Heavy-chain and light-chain edits against a DUF1330 domain-containing protein

The target is a DUF1330 domain-containing protein from Novosphingobium.

Target sequence: MASYVLSMMNKHDLAKYGEYMAQGFVSLEGLPFEVVVGENLETLEGTAPGSSVVLMKFPDKDAAMKWYRSEAYQKAIPIRHQAAETIFAVHFTDDQ
Starting antibody Fv, heavy chain then light chain, each numbered sequentially: VH: EVQLVQSGRGLVRPGGSLRLSCAASGFTDIYHWDSWVRQGPGMGLEWVSTISFNNGLTYYVDSVKGRFTISRDNSKDTLFLHMTSLRAEDTAVYYCAKIRFRPFVPEGIYSWGQGTLVTVSS VL: DIVMTQSPSTLSASVGDRVTITCRASQSIYNYLAWYQQKPGKAPKLLMYKASNLHTGVPSRFSGSGSGTEFTLTISSLQTDDFATYYCQKGNQPPFTFGPGTKVEIK

This is the structural model for those sequences.
Amino acid sequence: MASYVLSMMNKHDLAKYGEYMAQGFVSLEGLPFEVVVGENLETLEGTAPGSSVVLMKFPDKDAAMKWYRSEAYQKAIPIRHQAAETIFAVHFTDDQ
Amino acid sequence: EVQLVQSGRGLVRPGGSLRLSCAASGFTDIYHWDSWVRQGPGMGLEWVSTISFNNGLTYYVDSVKGRFTISRDNSKDTLFLHMTSLRAEDTAVYYCAKIRFRPFVPEGIYSWGQGTLVTVSS
Amino acid sequence: DIVMTQSPSTLSASVGDRVTITCRASQSIYNYLAWYQQKPGKAPKLLMYKASNLHTGVPSRFSGSGSGTEFTLTISSLQTDDFATYYCQKGNQPPFTFGPGTKVEIK
């Protein structure tokens, strides 16, 4: 069952965010994933609390958690926090 | 639209050194990574080196490790390749390249320089 | 290291033909493949990224498919501007190796 990690954020230090992305690249070495990035959000209903979204897809929960809890990605999290306000980061599966 | 302008040509003897440069102008996304790609006479494309936007990560093809150094001056958006211990097989046109980088993957080379011919010959 | 191969190495075709070029990786590269077009004496141009995404400004007659170890670039109706050499490149992890190229020639 495919697993997803969805995050939304407001970036306030673009150079620092680039450092986060580079550490993220390192953290994903050898892992299967797909990613979709949204930077030009158009609000259709309600209020969007963030301006950037990242949706990652992994083959299963074990793969997603192996990445998220890896030493390499855990190093990236403080950098992301310096670069952006994290609105949320959530894991979910395609529920039937 | 970003434009990449490379400097000069090089003719050097084996064992010699050369520094290539590539200046970017126009809008560049600060999330880009940069690369050097070379093409020998009558040959295909060979990836040589890549550098992350923050200069924290550098990668090289095995045949140039220890001899070539990639660097970038972010204040001038200028990419460099310092080449030492040059060999005849390093003879090629060298292209600089900008890669759009999204979390967390490179998305291909969207802009190429015009190429710089480097000839390593006795 | 992951080896990239392309087939055919050379292809002769006429204007209007449907052309298919194959790129193979020795191990899975998921969907992290780019395609480039290069004409003699010119720098390459990006055609496709992430296997199937058409780069801005590239004609819709170009399409890409595949994932894992086998990828195809298709030109649905070959035009005179399409006679060139085509390269694939893996992009998931270094080394960012190119395939050896496929030359498309006029028949």
């Amino acid at each position: 069952m495919a697993s997803y990690v969805l995050s939304m954020m407001n970036k306030h230090d673009l150079a620092k965010y680039g450092e986060y992305m580079a550490q993220g690249f390192v953290s994903l070495e050898g892992l299967p994933f797909e990613v979709v990035v949204g930077e030009n959000l158009e609000t259709l209903e309600g209020t969007a609390p963030g301006s950037s979204v990242v949706l990652m897809k992994f083959p299963d929960k074990d793969a997603a958690m192996k990445w998220y809890r890896s030493e390499a990605y855990q190093k990236a999290i403080p950098i992301r926090h310096q670069a952006a306000e994290t609105i949320f980061a959530v894991h979910f599966t395609d529920d039937q | 639209e970003v434009q990449l302008v490379q400097s000069g040509r090089g003719l050097v003897r084996p064992g010699g050194s050369l520094r290539l440069s590539c200046a970017a102008s126009g809008f560049t996304d600060i999330y880009h990574w940069d690369s050097w790609v070379r093409q020998g006479p009558g040959m295909g494309l060979e990836w040589v080196s890549t550098i992350s936007f923050n200069n924290g990560l550098t990668y090289y093809v095995d045949s140039v490790k220890g001899r070539f150094t990639i660097s970038r001056d972010n204040s001038k958006d200028t990419l460099f390749l310092h080449m030492t211990s040059l060999r005849a097989e390093d003879t090629a046109v060298y292209y600089c390249a900008k890669i759009r980088f999204r979390p967390f993957v490179p998305e291909g080379i969207y802009s190429w320089g015009q190429g710089t011919l480097v000839t390593v010959s006795s | 290291d992951i080896v990239m191969t392309q087939s055919p190495s050379t292809l002769s075709a006429s204007v209007g033909d449907r052309v298919t070029i194959t790129c193979r990786a020795s191990q899975s590269i998921y969907n992290y493949l780019a395609w480039y077009q290069q004409k003699p004496g010119k720098a390459p141009k990006l055609l496709m990224y992430k296997a199937s995404n058409l780069h801005t400004g590239v004609p819709s007659r170009f399409s890409g498919s595949g994932s894992g170890t086998e990828f195809t670039l298709t030109i649905s109706s070959l035009q005179t501007d399409d006679f060139a050499t085509y390269y694939c490149q893996k992009g998931n992890q270094p080394p960012f190796t190119f395939g050896p190229g496929t030359k498309v020639e006029i028949k």

Structures and binding outcomes alike are computed here; none has been measured.

1. The first variant was built on the starting design, which served as the first reference, and carried heavy-chain L57R with light-chain Y30L/K50N. In the reference, heavy-chain L57 (CDR-H2) lay against target A22 and V26, light-chain Y30 (CDR-L1) touched target P32, and the side chain of light-chain K50 (CDR-L2) hydrogen-bonded to the backbone of target V35. The variant scored below the reference, which stayed in place. R57 formed a salt bridge with target E29 and kept V26, while L30 reached P32, F33 and E34. N50, however, made no lasting contact, perhaps because asparagine is shorter than lysine. The three effects cannot be separated.

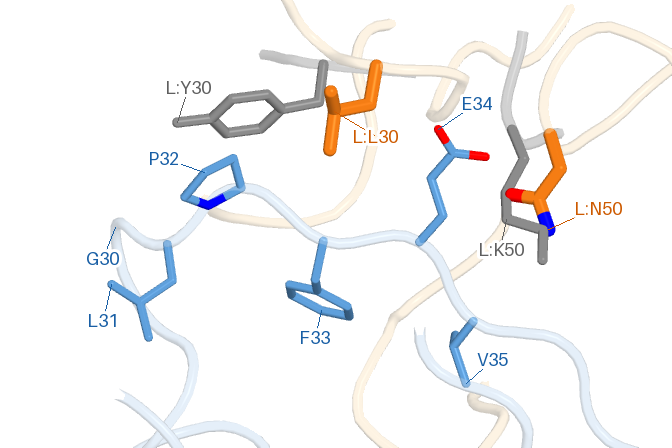
Light-chain Y30L and K50N near target P32, F33, E34 and V35, with old side chains in gray, new ones in orange and target residues in blue. Here and below, any dashes link polar atoms that lie close in one sampled model; the text follows the consensus of the predictions, so the two can differ.

2. Light-chain Y30N/Y32H changed two CDR-L1 tyrosines. Y30 touched target P32; Y32 sat against target F33 and its side chain hydrogen-bonded to that residue's backbone. This variant was expected to be a stronger binder and became the new reference. N30 still met P32, and H32 kept both the F33 contact and the hydrogen bond. Nearby, light-chain N31 gained a contact with target E34, while heavy-chain N54 lost E19. The listed contacts changed little; a more polar loop beside charged E34 may have helped.

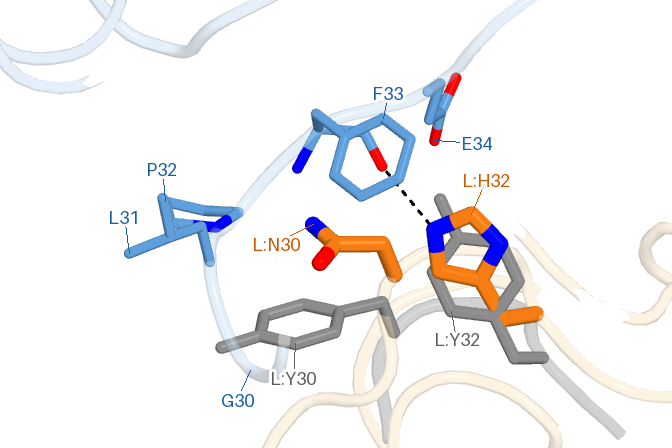
Light-chain Y30N and Y32H beside target P32, F33 and E34.

3. Heavy-chain Y31K/Y59T came next. Y31 (CDR-H1) spread over target L14, Y17, G18 and M21, and Y59 (CDR-H2) touched target F25. The pair was predicted to be severely damaging, so the reference did not change. The model gave no placement reliable enough to read new contacts from. One plausible problem is that K31 brought a positive charge into the neighborhood of target K11.

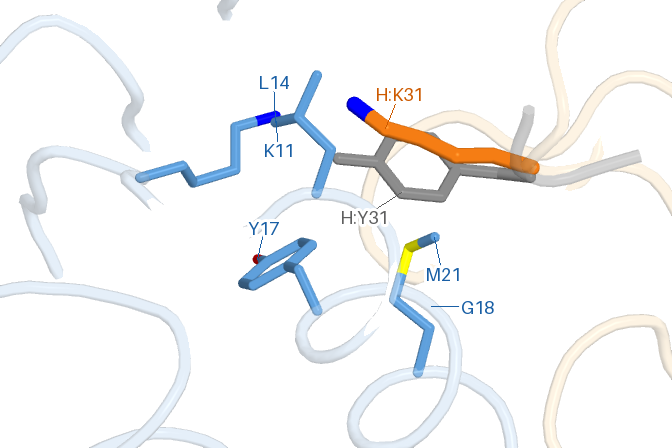
Heavy-chain Y31K laid onto the earlier design's pose, near target K11, L14, Y17 and M21.

4. Heavy-chain F104I/V105I altered neighbors in CDR-H3. F104 was surrounded by target Y20, M21, G24, L28 and M56, while V105 rested on target F33. The variant was expected to reduce affinity sharply, and the reference was kept. I104 held on to M21, L28 and M56 but lost Y20 and G24; I105 touched F25 as well as F33. Isoleucine is smaller than phenylalanine and probably filled the space around position 104 less completely.

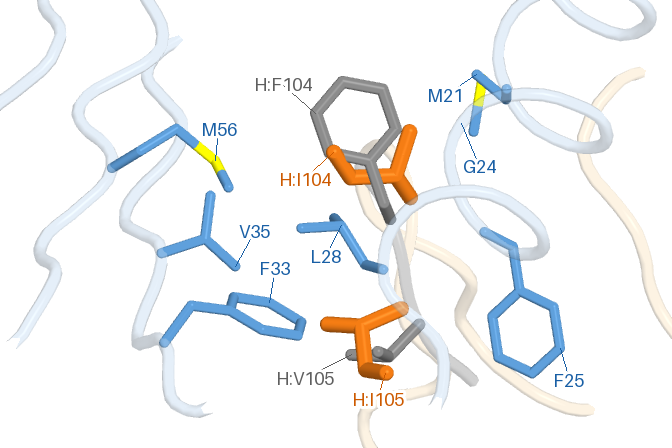
Heavy-chain F104I and V105I among target M21, G24, L28, F33 and M56.

5. Heavy-chain Y59I/V105Y returned to two positions already tried. Y59 touched target F25, and V105 touched target F33. The variant scored below the reference, which was retained. I59 still met F25, but Y105 lay against target V35 instead of F33, and light-chain Q93 lost its contact with target E29. Tyrosine is much bulkier than valine, which may explain the shift at 105, although the share of each edit in the loss is unknown.

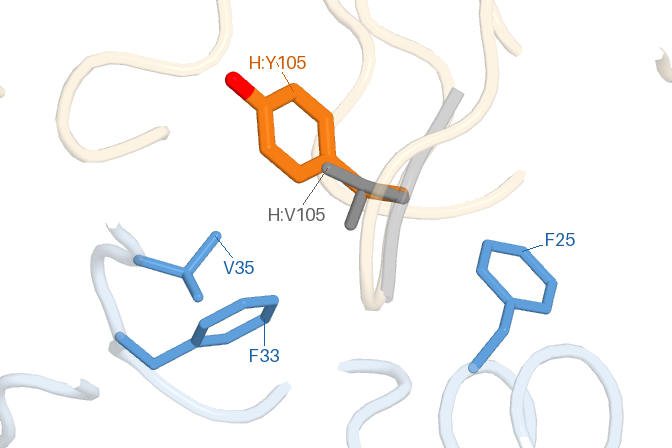
Heavy-chain V105Y near target F25, F33 and V35.

6. Heavy-chain F101Y was paired with light-chain N31G. F101 (CDR-H3) sat on target M21 and F25, and N31 (CDR-L1) touched target E34. Together they were predicted to be highly damaging, leaving the reference as it was. The side chain of Y101 gained a hydrogen bond to the backbone of M21 but lost F25, and G31 made no steady contact. The added hydroxyl may have suited this largely hydrophobic spot poorly, though glycine's missing side chain could also have contributed.

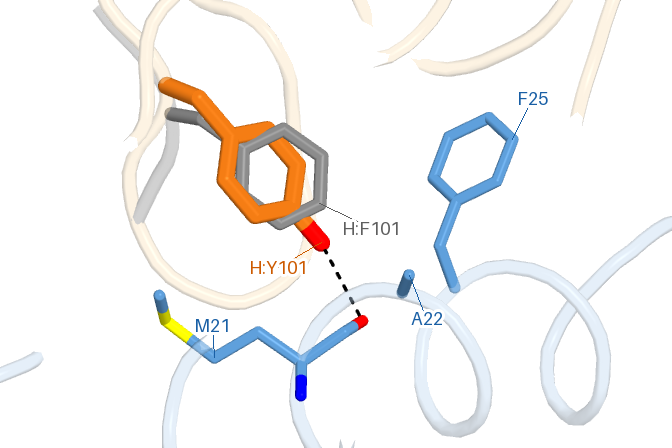
Heavy-chain F101Y near target M21, A22 and F25.

7. Heavy-chain Y59R/R102F/F104H combined three edits. Y59 touched target F25, R102 (CDR-H3) grazed target V37, and F104 occupied its site among Y20, M21, G24, L28 and M56. The variant was expected to be a far weaker binder, and the reference held. R59 formed a salt bridge with target E29 and F102 met target V35, yet H104 had only marginal contact with M21. Histidine is smaller and more polar than phenylalanine, a likely handicap in so hydrophobic a site.

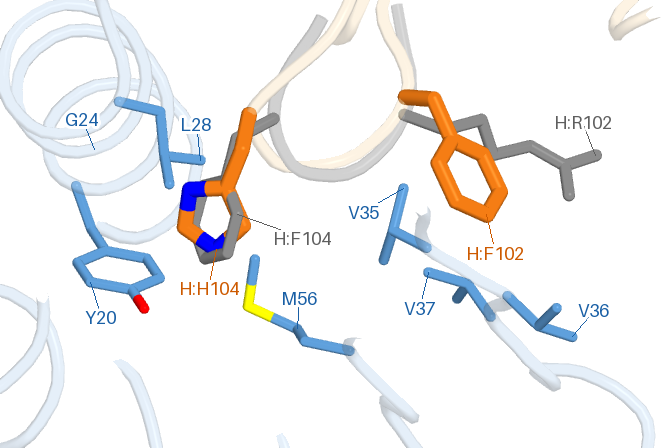
Heavy-chain R102F and F104H near target Y20, G24, L28, V35, V37 and M56.

8. Heavy-chain P103L was joined to light-chain N92A. P103 (CDR-H3) touched target M21, V37 and V54; N92 (CDR-L3) had only slight contact with target F25. The pair was predicted to be tolerated, scoring about level with the reference, which was not replaced. L103 exchanged M21 for Y17 while keeping V37 and V54, and A92 remained marginal. Leucine and proline are both hydrophobic, which fits the small net effect.

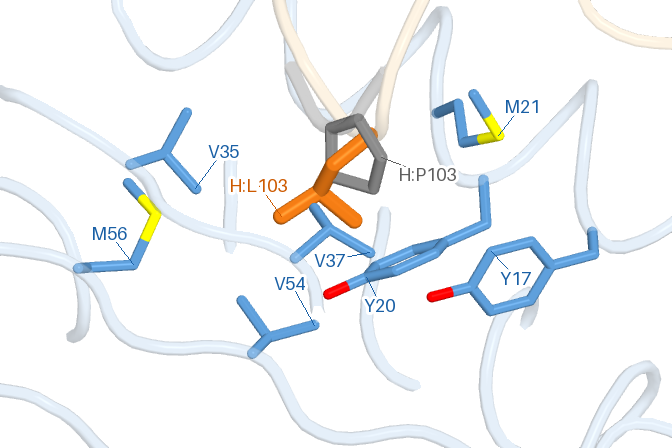
Heavy-chain P103L near target Y17, M21, V37 and V54.

9. Heavy-chain P106L/Y110D made two more changes in CDR-H3. P106 touched target F25, whereas Y110 had no steady target contact. The variant scored above the reference and took its place. L106 still met F25, and D110 still touched nothing. Elsewhere, heavy-chain F101 gained A22, heavy-chain P103 gained Y17 and light-chain N30 gained E34, while heavy-chain Y31 lost Y17 and F53 lost A15. These mixed shifts do not clearly account for the gain or assign it to either edit.

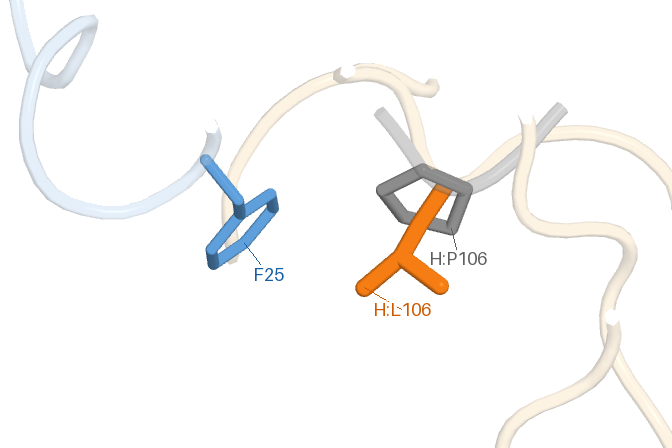
Heavy-chain P106L against target F25.

10. Heavy-chain W33M/L106Y followed. W33 (CDR-H1) covered target A22 and F25, and L106 also touched F25. The variant was expected to reduce affinity greatly, so the reference stood. No trustworthy placement emerged for either new side chain. Methionine lacks tryptophan's broad aromatic surface, which may have weakened the fit against F25, but L106Y could share the blame.

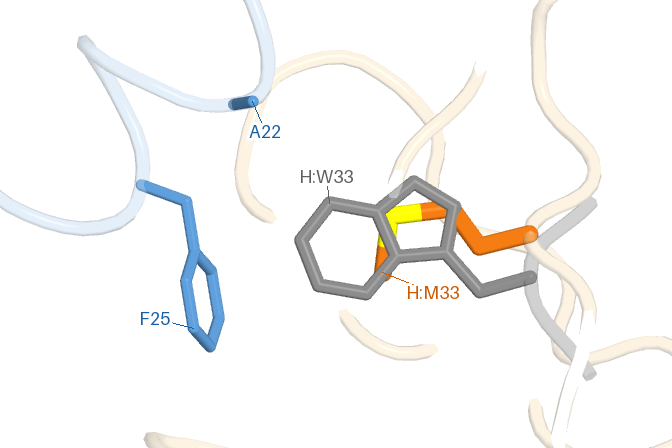
Heavy-chain W33M near target A22 and F25.

11. Heavy-chain F53E/F104T changed CDR-H2 and CDR-H3. F53 lay on target G18 and E19; F104 met Y20, M21, G24, L28, M56 and W67. The pair was predicted to be strongly damaging, and the reference remained. E53 had no steady contact, and T104 kept only G24. Threonine is probably too small and polar to replace phenylalanine here, although F53E was not tested alone.

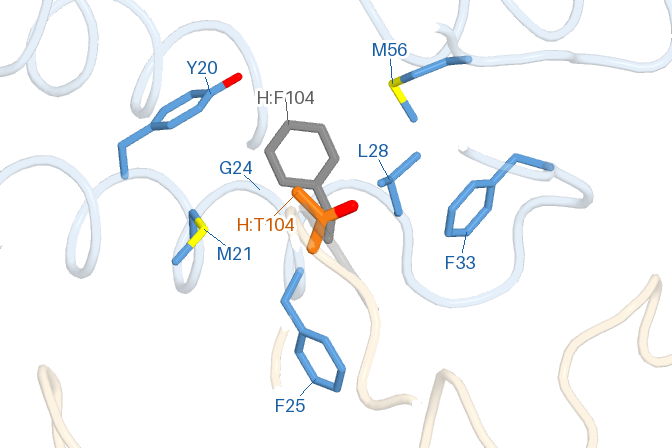
Heavy-chain F104T near target Y20, M21, G24, L28 and M56.

12. Heavy-chain L106P and light-chain N30Y restored the starting residue at each position. In the reference, L106 touched target F25 and N30 touched target E34. This variant was expected to be a weaker binder and was not carried forward. P106 still met F25, while Y30 moved to target L31 and P32. Heavy-chain F101 also lost A22, and light-chain N92 lost F33. Tyrosine's less polar ring may be a poorer partner for the area around E34.

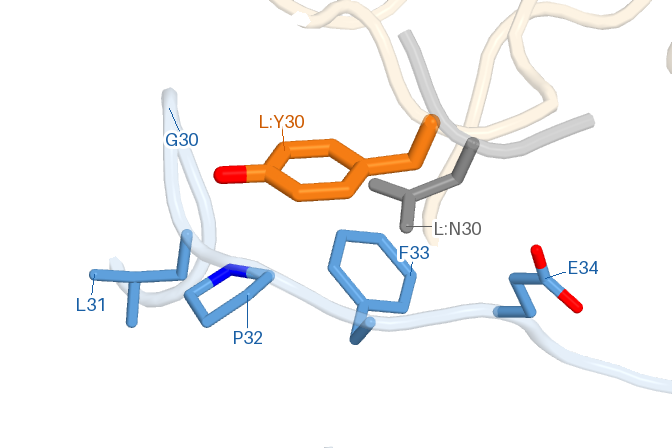
Light-chain N30Y near target L31, P32, F33 and E34.

13. Heavy-chain I30P/N55G/P103G touched all three heavy-chain binding loops. I30 (CDR-H1) met target L14, Y17, G18 and M21; N55 (CDR-H2) had no steady contact; P103 met Y17, M21, V37 and V54. The variant was predicted to be advantageous and became the new reference. P30 kept only L14, G55 still touched nothing, and G103 was marginal. With fewer direct contacts, the gain is not explained by the interface; altered loop flexibility is one possibility.

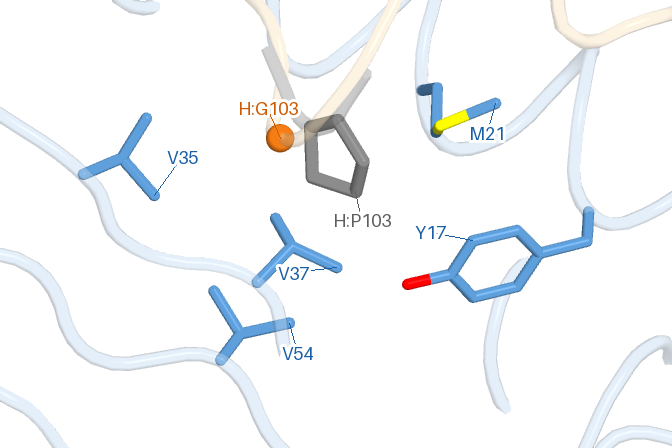
Heavy-chain P103G near target Y17, M21, V37 and V54.

14. Heavy-chain R102E/L106Q introduced two polar replacements. R102 grazed target V35 and V37, and L106 touched F25. The variant scored below the reference, which was kept. E102 touched V37 but lay near target E39, while Q106 made no steady contact. Repulsion between the two negative charges is a plausible cost, alongside the loss at 106.

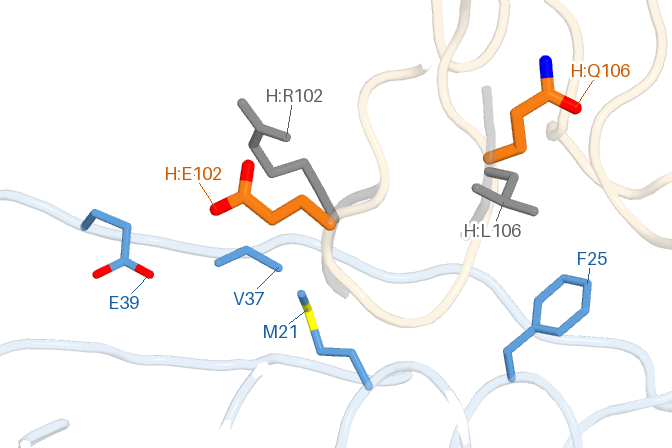
Heavy-chain R102E and L106Q near target F25, V37 and E39.

15. Heavy-chain L57I/F101G was combined with light-chain P94A. L57 touched target V26; F101 touched M21, A22 and F25; P94 (CDR-L3) touched F25. The variant was expected to reduce affinity, and the reference was unchanged. I57 met both A22 and V26, but G101 barely reached M21 and A94 only skirted E29. Glycine has no side chain to cover the surface F101 had occupied, a likely part of the loss.

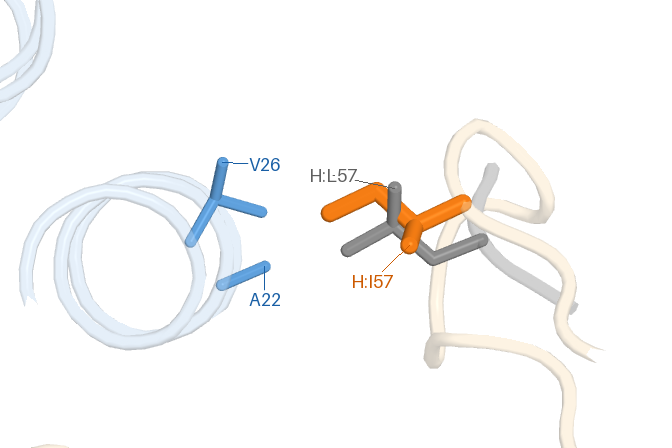
Heavy-chain L57I near target A22 and V26.

16. Heavy-chain F101L/L106R revisited two CDR-H3 positions. F101 touched target M21, A22 and F25, and L106 touched F25. The variant was expected to be a weaker binder than the reference. L101 kept M21 and F25 but lost A22, and R106 still met F25. Leucine's smaller side chain may cover this patch less well, but arginine's charge at 106 is an equally untested suspect.

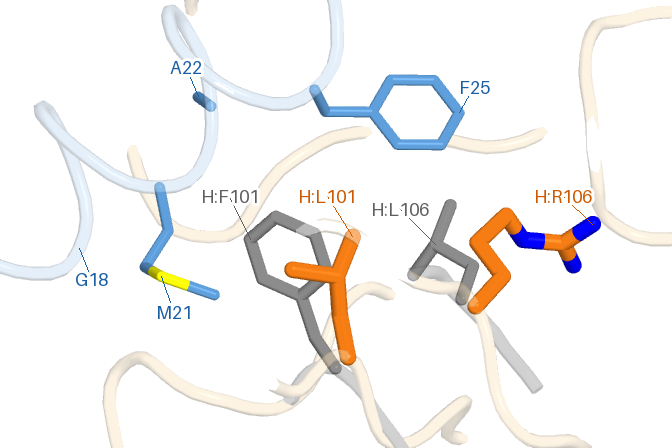
Heavy-chain F101L and L106R near target M21, A22 and F25.

The overall best design was therefore variant 13, predicted to bind far more strongly than the starting design.

Final design, heavy chain then light chain: VH: EVQLVQSGRGLVRPGGSLRLSCAASGFTDPYHWDSWVRQGPGMGLEWVSTISFNGGLTYYVDSVKGRFTISRDNSKDTLFLHMTSLRAEDTAVYYCAKIRFRGFVLEGIDSWGQGTLVTVSS VL: DIVMTQSPSTLSASVGDRVTITCRASQSINNHLAWYQQKPGKAPKLLMYKASNLHTGVPSRFSGSGSGTEFTLTISSLQTDDFATYYCQKGNQPPFTFGPGTKVEIK

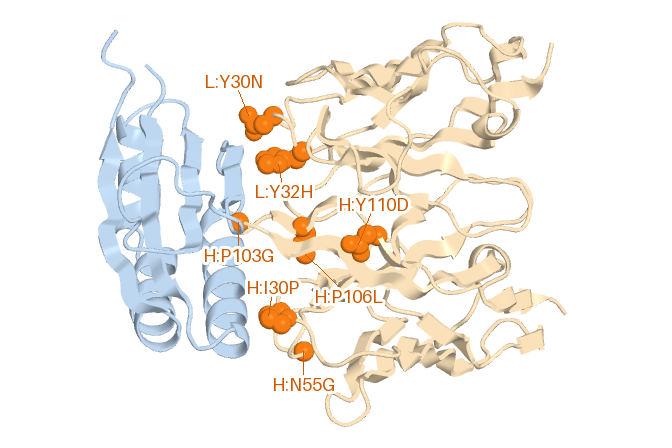
The whole final complex, with the target in pale blue, the binder in pale orange and the side chains that differ from the start as orange spheres.

What this target wants from a binder, according to the predictions, is a mostly hydrophobic, aromatic heavy-chain surface. Heavy-chain F104 is the clearest anchor: isoleucine, histidine and threonine all came with large predicted losses, so a large aromatic side chain is favored among target Y20, M21, G24, L28 and M56. Heavy-chain F101 also looks best as phenylalanine over M21, A22 and F25, since tyrosine, glycine and leucine each appeared in losing variants. W33 and Y59, both facing F25, and Y31, near K11 and M21, are best left aromatic. All these edits had partners, so individual costs remain uncertain.

At heavy-chain 106, leucine is favored over proline, glutamine, arginine and tyrosine, again with partners present. Keeping L57 and V105 is the cautious choice. Position 103 is more permissive: leucine was tolerated and glycine belongs to the best design.

The light chain favors small or polar groups near target P32 to E34: N30, N31 and H32, with K50 reaching the backbone of V35. The predictions advise against shrinking the aromatic anchors, trusting a new salt bridge to E29 to repay lost hydrophobic contact, or placing like charges near target K11, E19 or E39.